# A Helical Minibinder for a CopG Family Regulator

The target is a CopG family transcriptional regulator from Pseudomonadota, or possibly one domain of it.

Target sequence: MGSNMTRNVSIQTYLPKHVAAWVQDEANRAKQSRSQWIGAIVTDLFQGQEFREEGRRNVEHINRQLTFITVALDGLLLEHPDKSLRGRVHEAHRRKVTEADLEQGR

Starting binder, 84 residues: SSKEAIKKAIKEAGEDDPEQAERFLEAFDKGDDPGALEVVQEAVRKAEEIKKKNGLKEQLKDLSYAKDEIESVIDILKEDAARS

Predicted structure:
């Protein structure tokens, strides 16, 4: 990671006294300053959230693209002047799926 | 079902990319099957680029199967259009 590309920003917050004491104890145990300890935890939370959200959005986007493609192609088949075409396409698809299954040893 | 019901379904399915859906519907209204098929093929390429760039191969094995099915239908439609 290129740390020189991003400058850290200072954020101030207030904690209940017993939470602040807990933070100091945990930072001491980890051999970090309070700022280092808090910063590491918040950064880990953000990166985990961003990774999960990005992955979810990408999968959902691909699934929506597949839906569009399927609906669009079926629209072309339904409006095609040759009304037998949709049936022939679906039959050809069934054969191709069967051939793929046989090639995989199923 | 009427052509308007089909167009509504296509528009709804394309909500995430309204320009793509509109390009398809414009060609669809004209009966320009080759133009409509170009939009569909571009959508397939875009989906594959997202899959590849984001390392989703393990999570999206079904996309590979769906892509092959889709390409088969596209090939049939293109072959039919070329004979007309």

The site follows a largely hydrophobic target helix from N58 to E79 and extends to V89 and H93 on the next helix. All structures and outcomes here are computed, not measured, and real binding may differ.

Each round swaps binder residues in the reference, the best design so far. Swaps carry forward only when a variant becomes the reference.

## Along the central target helix

Round 1. Binder F24 rests on target F68, A72 and L76, and binder F28 on target G75, L76 and E79. Would F24Y+F28T be expected to mature affinity?

Prediction: No, it erodes affinity severely. No reliable bound arrangement emerges. Adding a hydroxyl to one ring and removing the other may spoil a hydrophobic patch, though the effects cannot be separated.

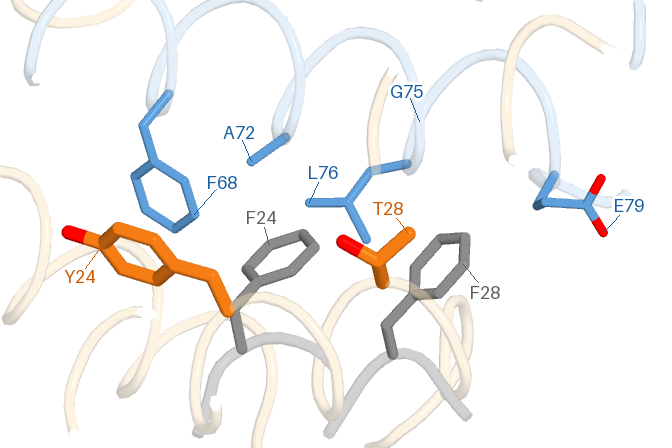
F24Y+F28T is overlaid on the reference pose near target F68, A72 and L76, with old side chains gray, new ones orange and target residues blue. Only one of the repeated predictions is pictured each time, with dashes for its possible hydrogen bonds; the text follows the consensus of the predictions, so the two can differ.

Round 2. Binder F24 covers target F68, A72 and L76, while binder L56 and I70 meet target N58 and I69, respectively. Is F24L+L56P+I70Q a predicted improvement or regression?

Prediction: A large regression. The binder cannot be placed with confidence. The missing ring, a loop constrained by proline or a polar group beside target I69 could each contribute.

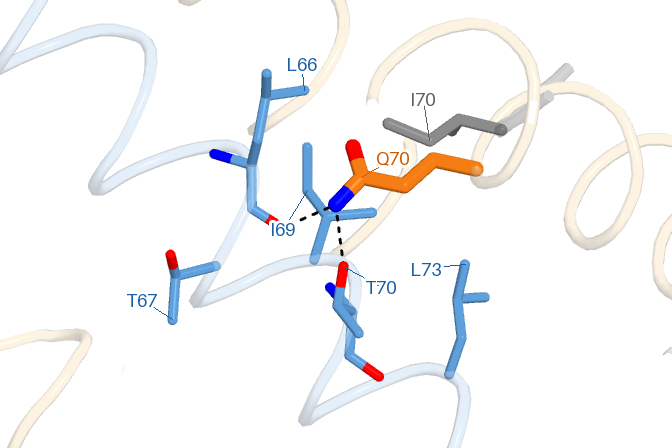
I70Q is shown with target L66, I69 and L73.

Round 3. Binder A47 grazes target I62 and Q65, binder S72 grazes target K96, and binder V73 sits against target L73 and V89. Should A47N+S72V+V73T be expected to bind worse than the reference?

Prediction: No, it should bind better, and it becomes the reference. N47 settles against target I62 and Q65, hydrogen-bonding to the I62 backbone. V72 meets target H93, while T73 keeps valine's contacts and hydrogen-bonds to that histidine. Fuller packing and the new bonds plausibly share the credit.

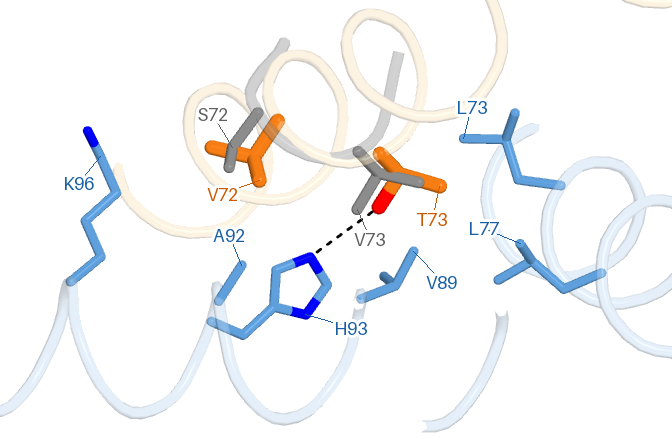
V73T and S72V appear with target L73, V89, H93 and K96.

Round 4. Binder I6 leans on target L78 and E79, and binder F28 on target G75, L76 and E79. If the reference acquires I6N+F28R, which way does modelled binding move?

Prediction: Downward, most likely. N6 hydrogen-bonds to the backbone of target V71, and R28 only skims target G75 and L76. One new bond probably cannot repay the lost nonpolar packing.

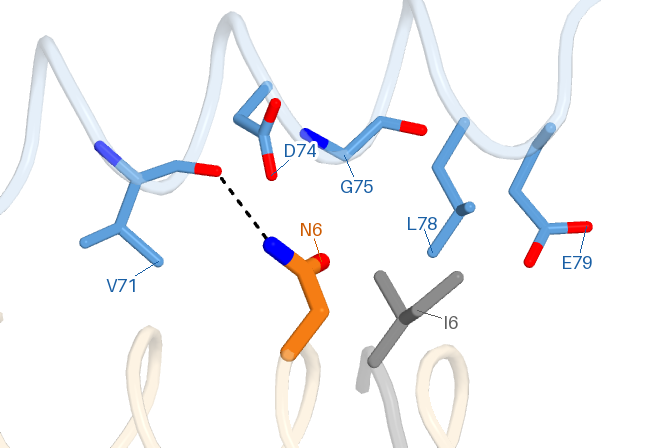
I6N is shown with target V71, L78 and E79.

## Around target F68 and A72

Round 5. Binder F24 lies on target F68, A72 and L76, while binder K51 hardly reaches target I62. How should F24L+K51R rank against the reference?

Prediction: Far below it, with no dependable pose. K51R conserves charge at a marginal contact, so F24L is the likelier cause. Leucine is hydrophobic but lacks the ring's broad, flat face.

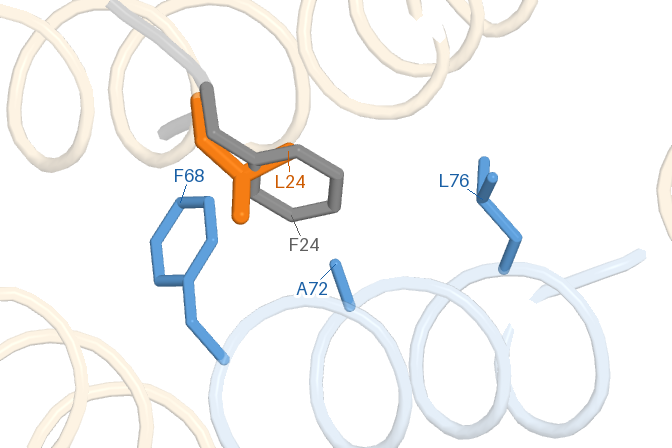
F24L appears with target F68, A72 and L76.

Round 6. Binder D17 brushes target Q65, binder F24 covers target F68, A72 and L76, and binder L60 meets target V59 and I62. Which tag fits D17R+F24R+L60V: better, worse or tie?

Prediction: Worse, by a wide margin. The complex is too uncertain to assign contacts. A charge in the hydrophobic patch at binder position 24 is a plausible cause, though the other swaps may contribute.

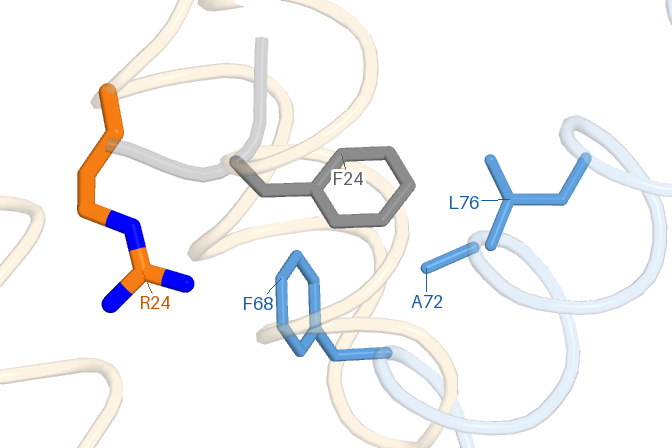
F24R is overlaid on the reference pose beside target F68, A72 and L76.

Round 7. Binder V40 touches target I69 and L73, and binder L77 touches target L76 and L77. Would V40L+L77M count as a predicted gain in affinity?

Prediction: Yes, it matures affinity and becomes the reference. L40 reaches target F68, A72 and L73, whereas M77 only brushes target L76, H80 and L85. The longer leucine may fill the central interface better, although it is not tested alone.

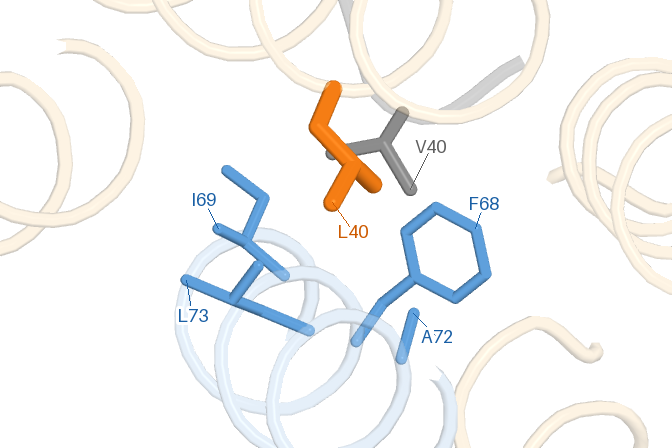
V40L is shown with target F68, I69, A72 and L73.

Round 8. Binder A21, F24 and L40 all contact target F68. The latter two also share target A72 and reach target L76 and L73, respectively. Is A21L+F24M+L40D an expected improvement or regression?

Prediction: A steep regression, leaving no trustworthy pose. Burying aspartate among nonpolar groups is probably costly, and ring loss or crowding by L21 could add to the penalty.

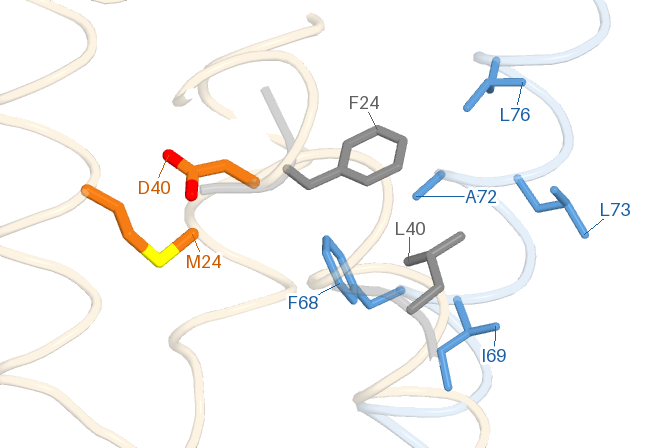
F24M and L40D are overlaid on the reference pose near target F68, A72, L73 and L76.

## The flanks near target K96 and I62

Round 9. Binder Q59 meets target I62, binder D68 forms a salt bridge with target K96, and binder T73 touches target V89. Is Q59E+D68Y+T73M expected to bind worse than the reference?

Prediction: No, about the same. E59 has no lasting contact, Y68 lies against target K96 and A100, and M73 reaches target L73, L77 and V89. Added packing may offset the lost salt bridge.

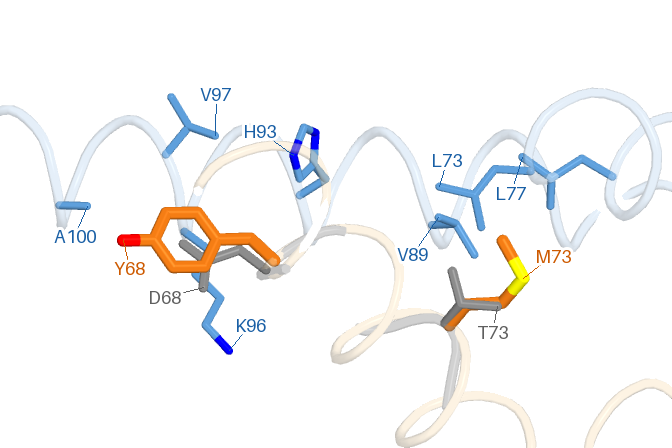
T73M and D68Y appear with target L73, L77, V89, K96 and A100.

Round 10. Binder D17 skims target Q65, and binder D68 pairs its charge with target K96. Where would D17A+D68N move computed binding?

Prediction: Probably nowhere. A17 remains marginal, and N68 still touches target K96 without the salt bridge. That bridge seems dispensable, as charge pairs exposed to water often are.

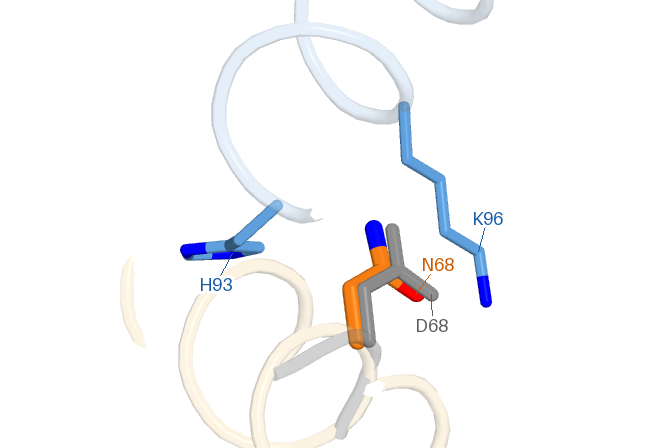
D68N is shown with target H93 and K96.

Round 11. Binder K51 grazes target I62, while binder L63 nestles against target I62 and L66. Where should K51H+L63H rank?

Prediction: Level with the reference. H51 stays peripheral, and H63 keeps only a faint contact with target L66. Binder N47 regains its bond to the target I62 backbone but loses one to target Q65. The contacts do not explain why reduced packing is tolerated.

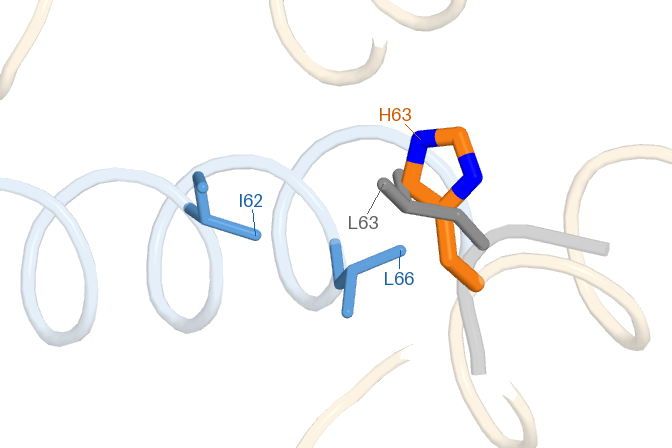
L63H appears with target I62 and L66.

Round 12. Binder K51 again just reaches target I62, and binder E69 rests on target L73 and H93. Is K51A+E69K better, worse or a tie?

Prediction: Better, making it the reference. A51 stays marginal, while K69 keeps glutamate's partners and adds target V89. Broader packing or removal of a negative charge near target D74 may help, but K51A could also contribute.

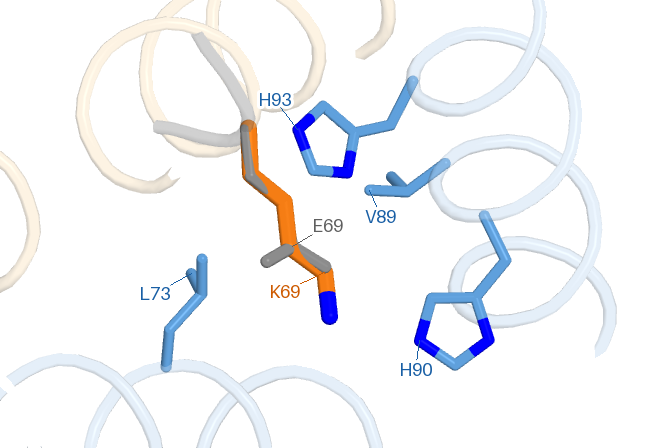
E69K is shown with target L73, V89, H90 and H93.

## Around target L76 and H93

Round 13. Binder Q20 hydrogen-bonds to target Q65 and touches target F68, while binder F28 covers target G75, L76 and E79. Would Q20S+F28L mature predicted affinity?

Prediction: No, affinity stays flat. S20 scarcely reaches target F68, and L28 retains only target L76. Nonpolar cover of that leucine may be enough at binder position 28.

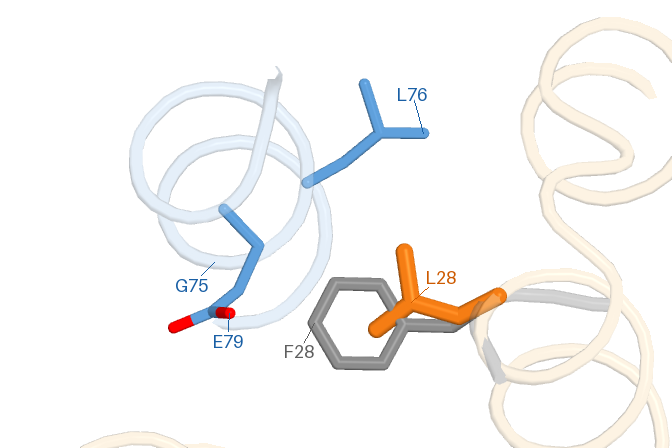
F28L appears with target G75, L76 and E79.

Round 14. Binder F28 spans target G75, L76 and E79, and binder K69 lies along target L73, V89 and H93. Is F28M+K69Y a modelled improvement or regression?

Prediction: Neither, it performs on par. M28 holds target L76 and E79. Y69 adds packing with target L77 and H90, plus hydrogen bonds to target D74 and H90. Binder F24 loses target L76, which may offset these gains.

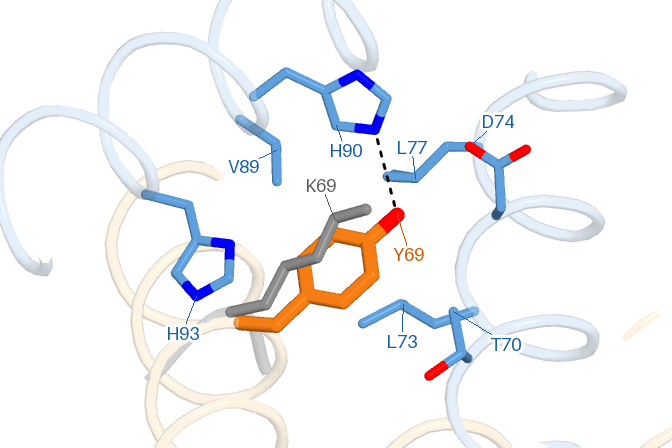
K69Y is shown with target L73, D74, L77, V89, H90 and H93.

## From target N58 to V71

Round 15. Binder N47 hydrogen-bonds to target H61 and Q65, binder Q59 meets target V59 and I62, and binder D62 touches target L66. Should N47K+Q59K+D62K weaken predicted binding?

Prediction: No, it stays about the same. K47 loses those bonds but lies against target I62 and Q65. K59 keeps target I62 and hydrogen-bonds to target N63, and K62 retains target L66. Lysine's hydrocarbon stem probably preserves enough packing.

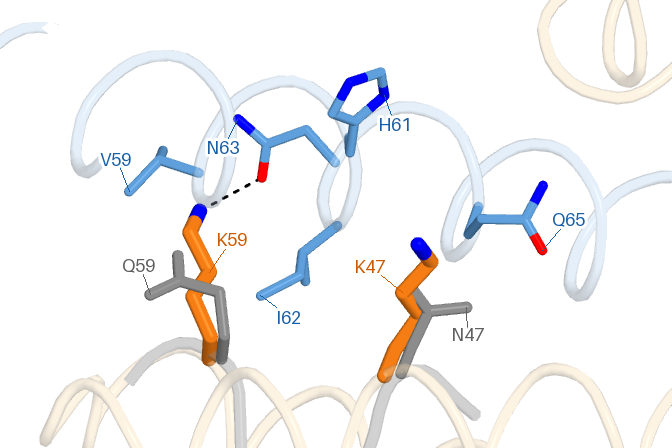
N47K and Q59K appear with target H61, I62, N63 and Q65.

Round 16. Binder L37 touches target L76, and binder loop residue L56 meets target N58 and V59. Which way would L37I+L56F shift expected binding?

Prediction: Most likely neither way. I37 has no stable partner, while F56 spreads across target G55, N58, V59 and I62. A gain at one end may balance a loss at the other.

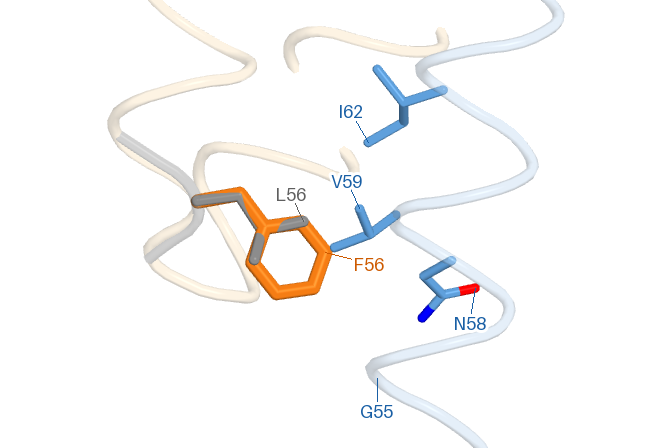
L56F is shown with target G55, N58, V59 and I62.

Round 17. Binder A13 sits against target T67, F68 and V71, while binder A66 brushes target L66 and I69. How should A13W+A66V rank?

Prediction: Level with the reference. W13 contacts target R64, T67 and F68, and V66 fits more closely against target L66 and I69. Binder F24 and L40 lose target F68 and I69, respectively, so the extra bulk seems merely to redistribute packing.

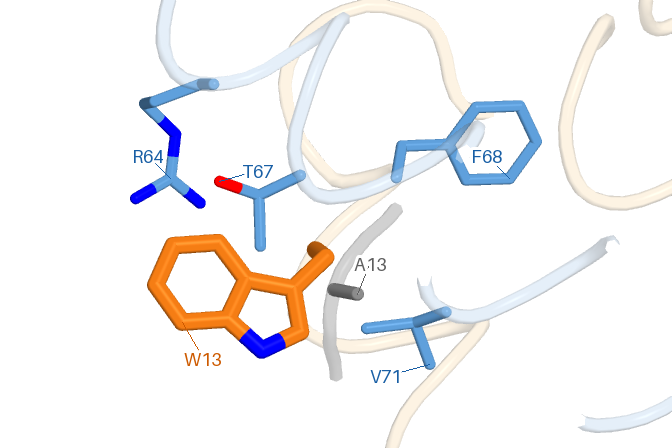
A13W appears with target R64, T67, F68 and V71.

## The whole interface

The best design is the round 12 variant, carrying A47N+S72V+V73T, V40L+L77M and K51A+E69K. It is predicted to bind far better than the start, with a confidently modelled interface.

Final sequence: SSKEAIKKAIKEAGEDDPEQAERFLEAFDKGDDPGALEVLQEAVRKNEEIAKKNGLKEQLKDLSYAKDKIEVTIDIMKEDAARS

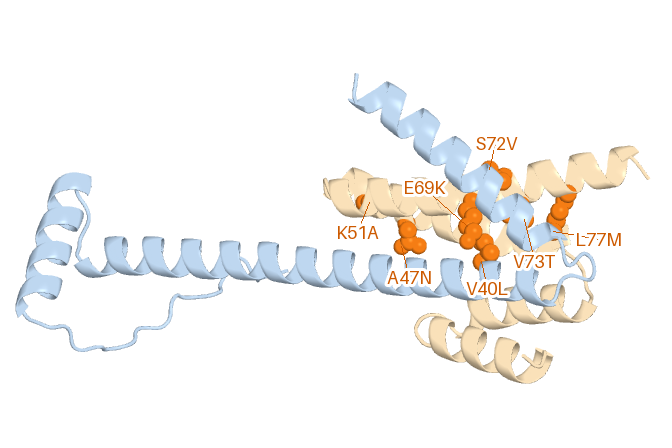
The final complex shows the target in pale blue and the binder in pale orange, with side chains that differ from the start as orange spheres.

The predictions favor hydrophobic cover of target F68, I69, A72, L73 and L76, centered on binder F24 and L40. Every variant replacing F24 fares far worse, though always with other swaps present, so phenylalanine is the safest choice. Binder position 28 appears to accept phenylalanine, leucine or methionine, and position 6 seems best kept nonpolar.

On the flanks, the favored binder combination places N47 near target I62 and Q65, and K69, V72 and T73 near target V89 and H93. Lysine or tyrosine appears preferable to glutamate at binder position 69, while positions 47, 59, 68 and 73 tolerate varied chemistry.

The predictions argue against polar or charged swaps in the hydrophobic center, and they show no net reward for simply adding bulk around its edges.